Interviewer: The starting design is a 66-residue minibinder against a peptidase A2 domain-containing protein from unclassified Candidatus Rokubacteria.

The target, possibly one domain of that protein: MPAEHRAAALRLRAPQPRPTPPPGAPPEGATFTFDRRAPITVAVRLNGVPLTLVVDTGAERTVLSPAVMERAGFGGQPGRPIRIVGATGEAAAKLVTVPLLDVAGARIGPVAVIVHELPPAGRAERVDGLLGRDVLDAFTLTVDTASGRATLMLR

The starting binder: DELIYRFENGNYTHESRRRDGRIFIILYDKENDSEIVMEIDEEQARSYREFFRRHGDWRPIRPRRR

Structure prediction before any mutation:
Amino acid sequence: MPAEHRAAALRLRAPQPRPTPPPGAPPEGATFTFDRRAPITVAVRLNGVPLTLVVDTGAERTVLSPAVMERAGFGGQPGRPIRIVGATGEAAAKLVTVPLLDVAGARIGPVAVIVHELPPAGRAERVDGLLGRDVLDAFTLTVDTASGRATLMLR
Amino acid sequence: DELIYRFENGNYTHESRRRDGRIFIILYDKENDSEIVMEIDEEQARSYREFFRRHGDWRPIRPRRR
């Protein structure tokens, strides 16, 4: 059984989407390019701090590094201690609920994020975290691998 | 210490308080039984209040008055 996600993952929900936008408002989201030979990354802001997150549809919950949480002013927040299971076994982490994330220009919140250090992803430069299904389910993600373009739009 | 506003939905309680001229957001996550308390400025306070009032199923909770 997927024990690593039993308690937290079964309760993972994207923040509720916005109500229907006012007439004439632009769609919330962005189109961006990516290196077809590297993970897809997206611009996120937490408390005004710009982040680069890997889009990870295989992750049930969004993960941010401790360094990012410190920079965004969450370093003093105790959070909830949790256990996570990864490729190398079980590790301690914590869960911190942030009020608001700006994901590709769309605001979403609150989001309970896992705070844990991430290993480098292959040849990728250091990234600030993983954007998981808890957030991604509020968006329509379209990927055109031929052109190296992606669209992430709040539905 | 003065309560500015409080909103609640099924998963969260969110309030803002003024303490000695400083503004704080307090966000309680009911599902995870965890809380953050973070100082914010006036512009952030207005932005959070507007966002939570307009989005999702948030309900304002009237502060008790004396």
């Amino acid at each position: 059984m997927p024990a690593e996600h039993r308690a937290a993952a079964l309760r993972l929900r994207a923040p509720q989407p916005r109500p229907t936008p006012p007439p004439g408002a632009p769609p919330e989201g962005a189109t961006f390019t990516f290196d077809r030979r590297a993970p897809i990354t997206v611009a996120v802001r937490l408390n005004g701090v710009p982040l680069t997150l890997v889009v990870d549809t295989g992750a049930e919950r969004t993960v941010l590094s401790p360094a990012v949480m410190e920079r965004a002013g969450f370093g003093g927040q105790p959070g909830r201690p949790i256990r996570i299971v990864g490729a190398t076994g079980e590790a301690a982490a914590k869960l911190v609920t942030v009020p608001l994330l700006d994901v590709a220009g769309a605001r979403i919140g609150p989001v309970a994020v896992i705070v844990h250090e991430l290993p480098p992803a292959g040849r990728a430069e250091r990234v600030d975290g993983l954007l998981g299904r808890d957030v991604l389910d509020a968006f329509t993600l379209t990927v055109d691998t031929a052109s190296g373009r992606a669209t992430l739009m709040l539905r | 210490d003065e309560l500015i506003y409080r909103f609640e939905n099924g998963n969260y309680t969110h309030e803002s308080r003024r303490r000695d001229g400083r503004i704080f957001i307090i966000l309680y996550d009911k599902e995870n039984d965890s809380e953050i308390v973070m100082e914010i400025d006036e512009e952030q306070a207005r932005s959070y209040r507007e966002f939570f009032r307009r989005h999702g199923d948030w309900r304002p909770i009237r502060p008790r008055r004396r």

How does it sit?

Designer: Its strands and helix cover a largely nonpolar patch. Binder Tyr12, Ile25, Leu27 and Phe52 gather around target Thr97, Pro99 and Pro110, while binder Tyr48 and Phe51 cover target Leu100. Binder Ile36 and Met38 meet the target loop carrying Phe74. All structures and binding effects here are computed rather than measured, and may be mistaken.

Interviewer: What happens with p.Met38Thr and p.Pro63Arg in the binder?

Designer: A large predicted loss, with no reliable placement on the target. Met38 rests against target Phe74, which the shorter threonine may not reach. Pro63 has no stable contact, but could share the blame.

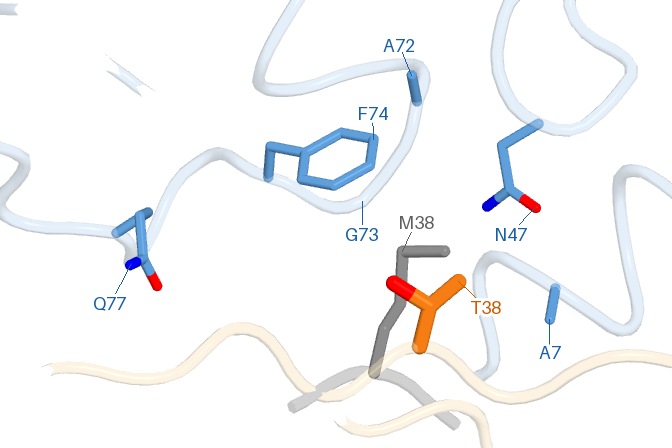
The p.Met38Thr site near target Phe74 and Gln77, with the old side chain gray, the new one orange and target residues blue. Throughout, dashed lines are the polar contacts of just the one model drawn; the text goes by what most predictions agree on, which may be fewer bonds.

Interviewer: And p.Tyr12Ile with p.Ser47Gln?

Designer: This mutant underperforms in silico, and its position is uncertain. It gives up a ring lying against target Thr97 and Pro110, plus the serine that hydrogen-bonds to target Arg107. Either could matter.

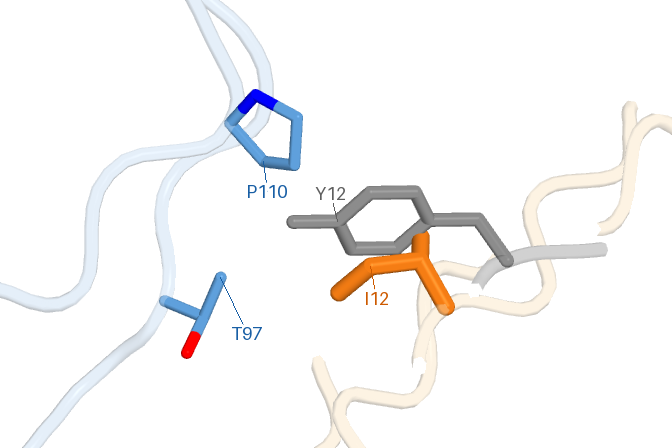
The p.Tyr12Ile site beside target Thr97 and Pro110.

Interviewer: What about p.Asp29Met and p.Val37Leu?

Designer: They are predicted to destabilize the complex greatly, leaving no dependable pose. Methionine cannot reproduce Asp29's hydrogen bond to target Thr97. Val37 bonds to target Gln77 through its backbone, which leucine retains, so position 29 seems the likelier cause.

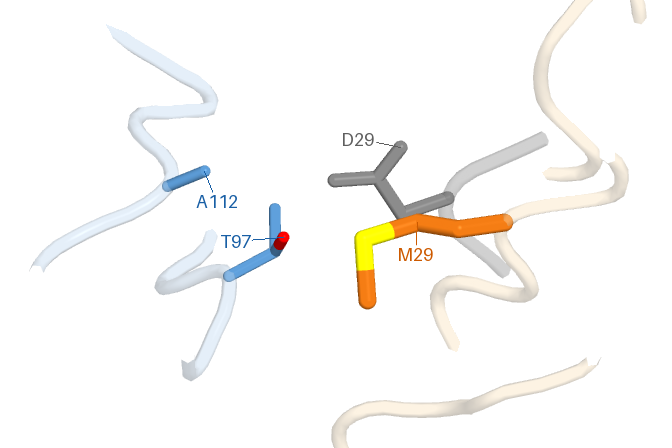
The p.Asp29Met mutation laid onto the parent's pose, near target Thr97 and Ala112.

Interviewer: How do p.Gln44Arg, p.Phe52Tyr and p.Arg65Ala fare?

Designer: They bring a predicted gain, and this mutant becomes the parent. On the helix, Tyr52 keeps the ring contacts with target Pro99 and Pro110 and adds a hydrogen bond to the Pro99 backbone. Gln44 already bonds to target Asn47, but the longer Arg44 also engages its backbone and lies against it. Position 65 stays off the interface. Binder Met38 picks up target Gly73, while binder Ser47 loses its bond to target Arg107. The added bonds plausibly help, though no mutation is isolated.

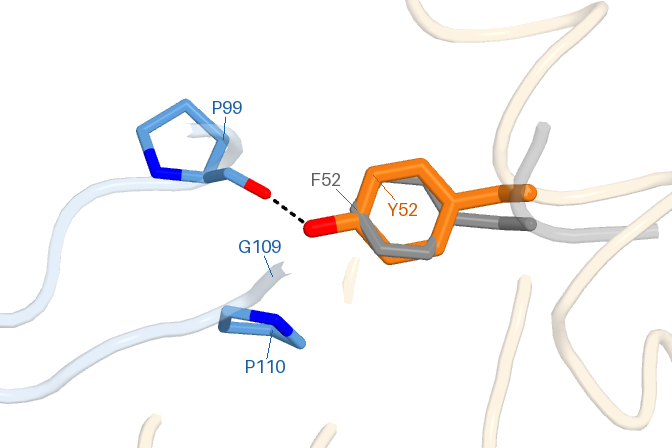
The p.Phe52Tyr site with target Pro99, Gly109 and Pro110.

Interviewer: On that parent, what do p.Ile25Ala and p.Pro63Arg do?

Designer: The result is a predicted loss. Alanine loses Ile25's contact with target Pro99, the binder shifts, and its Met38 leaves target Gly73. Position 63 still makes no lasting contact, so the trimmed strand side chain is the likelier explanation.

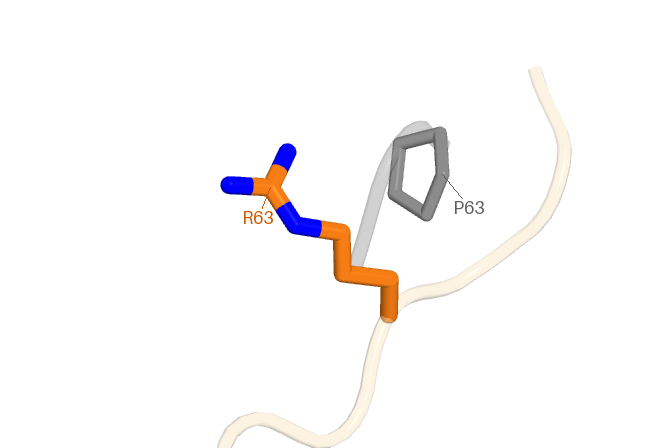
The p.Pro63Arg site, with the parent laid onto the new pose and no target residue close enough to draw.

Interviewer: Suppose p.Ile25Ala comes with p.Met38Thr.

Designer: That mutant underperforms badly in silico and has no trustworthy pose. It shortens side chains touching target Pro99, Gly73 and Phe74. Both mutants carrying Thr38 lose their placement, suggesting that methionine's reach matters.

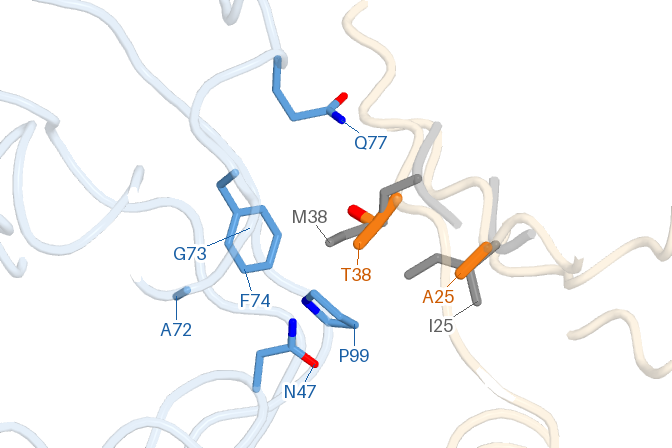
The p.Met38Thr and p.Ile25Ala mutations on the parent's pose, near target Gly73, Phe74 and Pro99.

Interviewer: What of p.Leu27Ile and p.Arg44Phe?

Designer: A large predicted loss, without a clear binding position. Leu27 nestles among target Thr97, Pro99 and Pro110, where branching nearer the backbone may fit poorly. Phenylalanine also lacks the donors that Arg44 offers target Asn47.

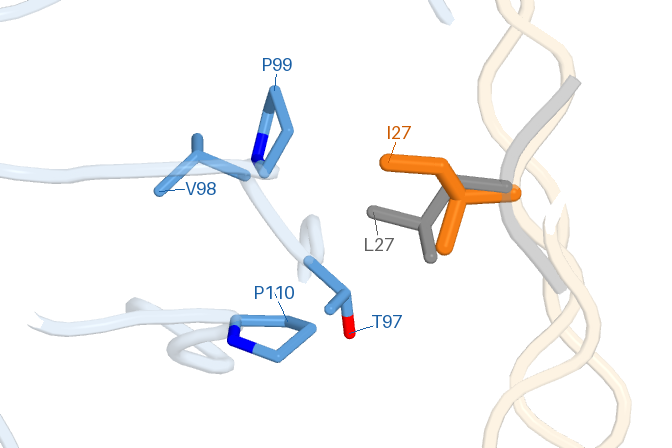
The p.Leu27Ile mutation on the parent's pose, with target Thr97, Val98, Pro99 and Pro110.

Interviewer: And p.Leu27Lys with p.Glu35Gln?

Designer: The pair is predicted to destabilize the complex severely. The binder sits differently: Lys27 meets target Leu154 and Arg155, and position 35, formerly grazing target Gln77, forms a backbone bond with target Gly109. Burying a charge in leucine's nonpolar site is probably costly.

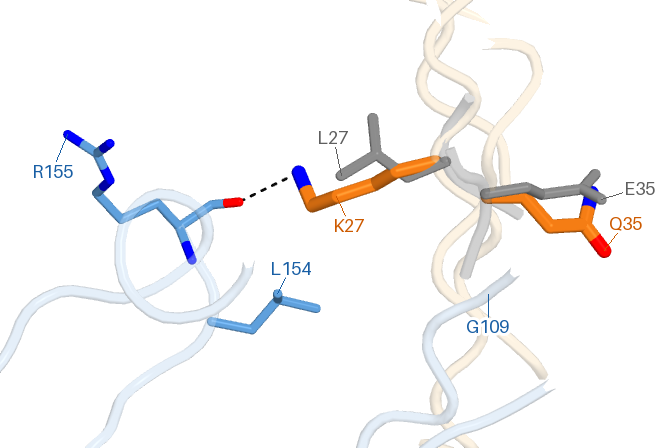
The p.Leu27Lys and p.Glu35Gln sites near target Gly109, Leu154 and Arg155, with the parent laid onto the new pose.

Interviewer: What comes of p.His14Phe and p.Ser34Thr?

Designer: This mutant strongly outperforms the parent in silico and replaces it. Ser34 only skims the target, whereas Thr34, in a shifted pose, leans on target Arg80 and hydrogen-bonds to target Thr97. Threonine keeps the hydroxyl, adds a methyl and suits strands, which may explain the gain. Phe14, like the histidine, only brushes target Pro99, but its contribution cannot be excluded.

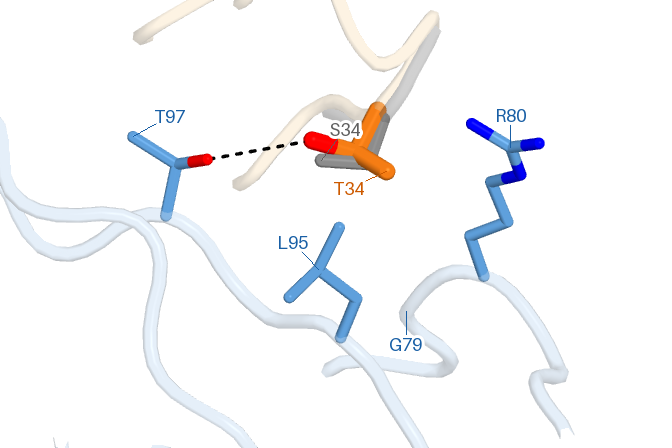
The p.Ser34Thr site near target Arg80, Leu95 and Thr97, with the parent laid onto the new pose.

Interviewer: From there, how about p.Tyr12Lys and p.Asn32Glu?

Designer: They give a large predicted loss. Glu32 keeps asparagine's contacts and adds a salt bridge to target Arg61, but the binder shifts, and both Lys12 and binder Asp29 lose target Thr97. The new charge pair apparently cannot compensate.

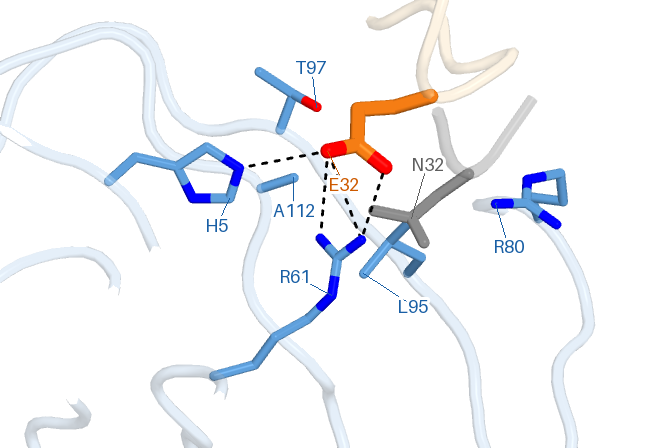
The p.Asn32Glu site with target Arg61, Arg80, Leu95 and Ala112.

Interviewer: And p.Ile36Tyr plus p.Gly56Trp?

Designer: In silico, it underperforms by a wide margin. Tyr36 trades isoleucine's contacts with target Phe74 and Pro99 for Val96 and Thr97, while Trp56 newly reaches target Pro19. The pose shifts and binder Thr34 leaves target Arg80. Either bulky ring may be displacing the binder.

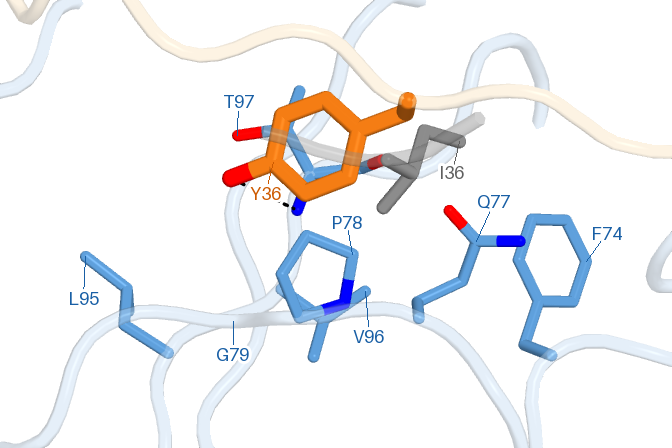
The p.Ile36Tyr site among target Phe74, Gln77, Val96 and Thr97.

Interviewer: What follows from p.Glu8Ile, p.Tyr48His and p.Phe51Leu?

Designer: A steep predicted loss. His48 still touches target Pro99 and Leu100 but lacks the bond Tyr48 makes to target Asn47 in this parent. Leu51 keeps most of phenylalanine's contacts but loses target Gly109. These modest differences may not explain everything, and Ile8, off the interface, could affect the fold.

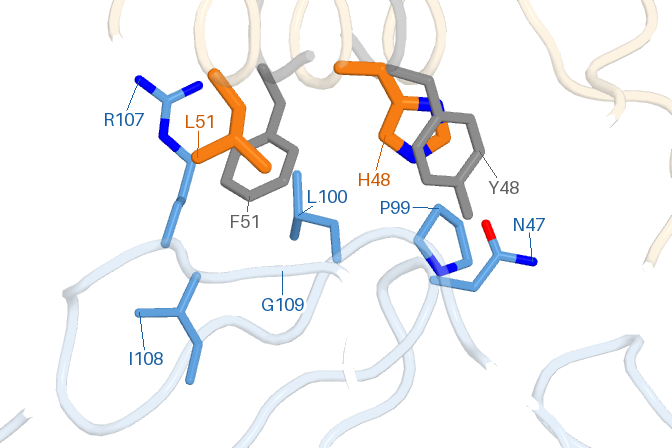
The p.Phe51Leu and p.Tyr48His sites with target Asn47, Leu100, Arg107 and Gly109.

Interviewer: How about p.Glu2Arg, p.Asp29Glu and p.Arg59Gln?

Designer: Together they are predicted to destabilize the complex greatly. Glu29 keeps the hydrogen bond to target Thr97 but loses aspartate's close fit against it, and the pose shifts. As with methionine, extra length may be unwelcome. The other two mutations alter charge without steadily touching the target.

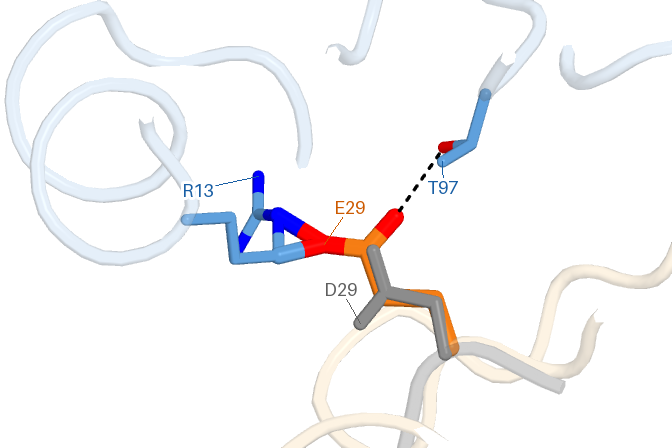
The p.Asp29Glu site near target Arg13 and Thr97, with the parent laid onto the new pose.

Interviewer: What do p.Val37Ile, p.Arg44Phe and p.Tyr48Phe give?

Designer: A large predicted loss, and no settled placement. The phenylalanines remove both side chains' ability to hydrogen-bond with target Asn47. That seems more consequential than the change at 37, whose bond uses the backbone.

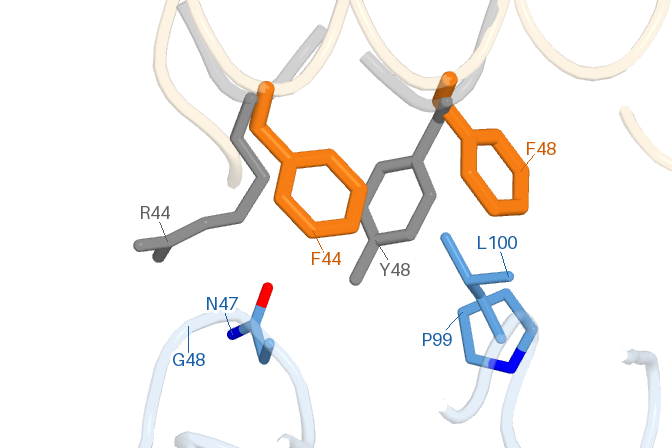
The p.Tyr48Phe and p.Arg44Phe mutations on the parent's pose, near target Asn47, Pro99 and Leu100.

Interviewer: And p.Asn32Gly with p.Arg44Phe?

Designer: This mutant heavily underperforms in silico and cannot be placed reliably. Glycine removes the side chain touching target Leu95 and may loosen the binder's loop. Phe44 again cannot bond to target Asn47. Every mutant carrying it fares poorly, though it never appears alone.

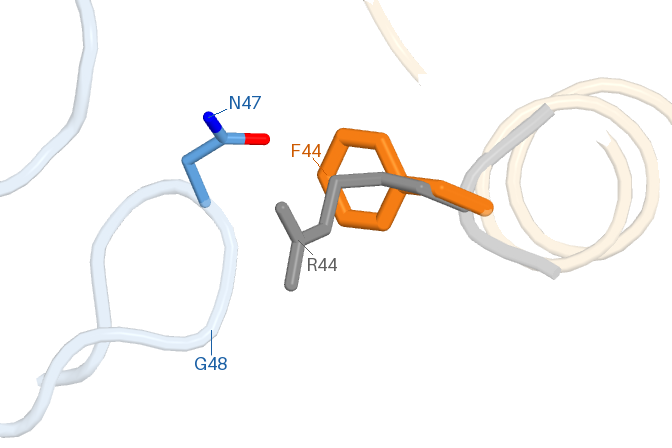
The p.Arg44Phe mutation on the parent's pose, beside target Asn47 and Gly48.

Interviewer: What happens with p.Ile36Ser, p.Tyr52Glu and p.Asp57Gln?

Designer: They are predicted to destabilize the complex sharply, and no convincing pose emerges. Serine removes nonpolar bulk beside target Phe74, and glutamate puts a charge where a ring covers target Pro99 and Pro110. Both seem likelier causes than position 57, which has no stable contact in the parent.

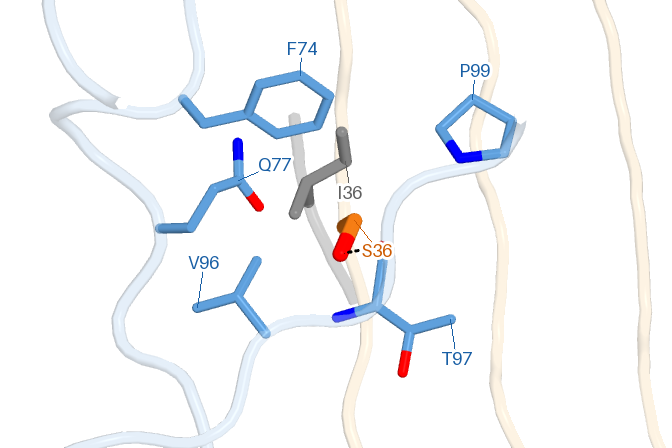
The p.Ile36Ser site with target Phe74, Gln77 and Pro99.

Interviewer: What about p.Glu35Ile and p.Tyr52Leu?

Designer: The predicted loss is large, with the binding position unresolved. Glu35 hardly reaches target Gln77. Leucine lacks both Tyr52's ring and its hydroxyl for the target Pro99 backbone, so being nonpolar is probably not enough there.

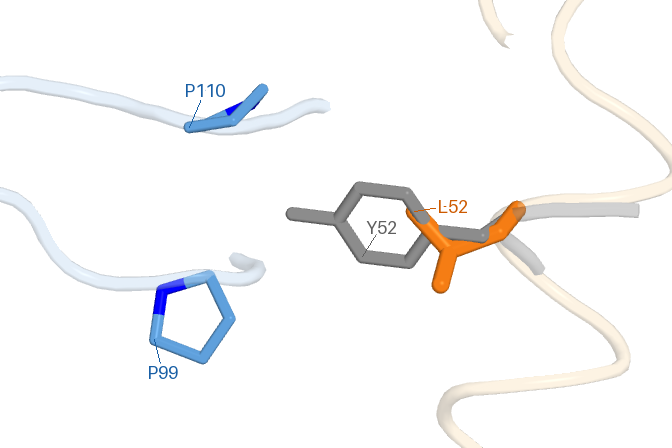
The p.Tyr52Leu mutation on the parent's pose, beside target Pro99 and Pro110.

Interviewer: And p.Thr34Asn with p.Tyr52Trp?

Designer: It greatly underperforms in silico. In a shifted pose, Asn34 gains bonds to the backbone of target Leu95 and Thr97 but leaves Arg80. Trp52 retains target Pro110 and loses Pro99 altogether. Extra hydrogen bonds do not seem to replace the parent's fit.

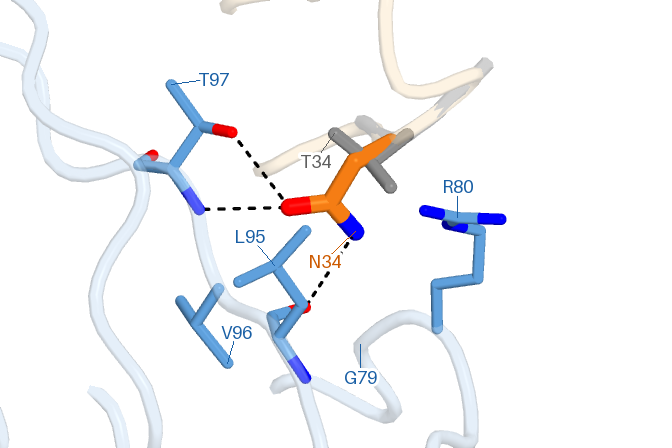
The p.Thr34Asn site near target Arg80, Leu95, Val96 and Thr97, with the parent laid onto the new pose.

Interviewer: Which design comes out best overall?

Designer: The one carrying p.His14Phe, p.Ser34Thr, p.Gln44Arg, p.Phe52Tyr and p.Arg65Ala. It far outperforms the start in silico, with a confidently predicted interface.

Its sequence: DELIYRFENGNYTFESRRRDGRIFIILYDKENDTEIVMEIDEERARSYREFYRRHGDWRPIRPRAR

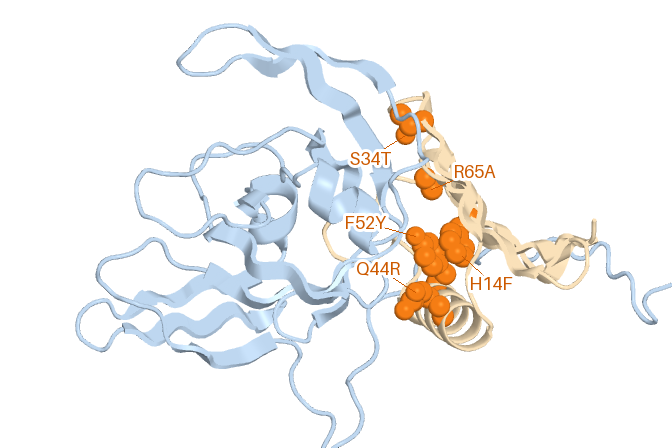
The whole final complex, with the target pale blue, the binder pale orange and side chains that differ from the start as orange spheres.

Interviewer: So what does this target want from a binder?

Designer: The predictions favor closely fitted nonpolar cover over target Pro99, Leu100 and Pro110, supplied by binder Leu27 and aromatic rings at 12, 48, 51 and 52. Binder Ile36 and Met38 extend that cover to target Phe74.

Around it, they favor well-placed hydrogen bonds: short binder Asp29 and Thr34 to target Thr97, binder Arg44 and Tyr48 to target Asn47, and binder Tyr52 to the target Pro99 backbone.

Because the mutations come in groups, individual preferences remain inferences. Still, the predictions argue against charges at binder positions 27 and 52, smaller side chains at 36 and 38, longer ones at 29, bulkier ones at 36 and 52, and removing the donors facing target Asn47.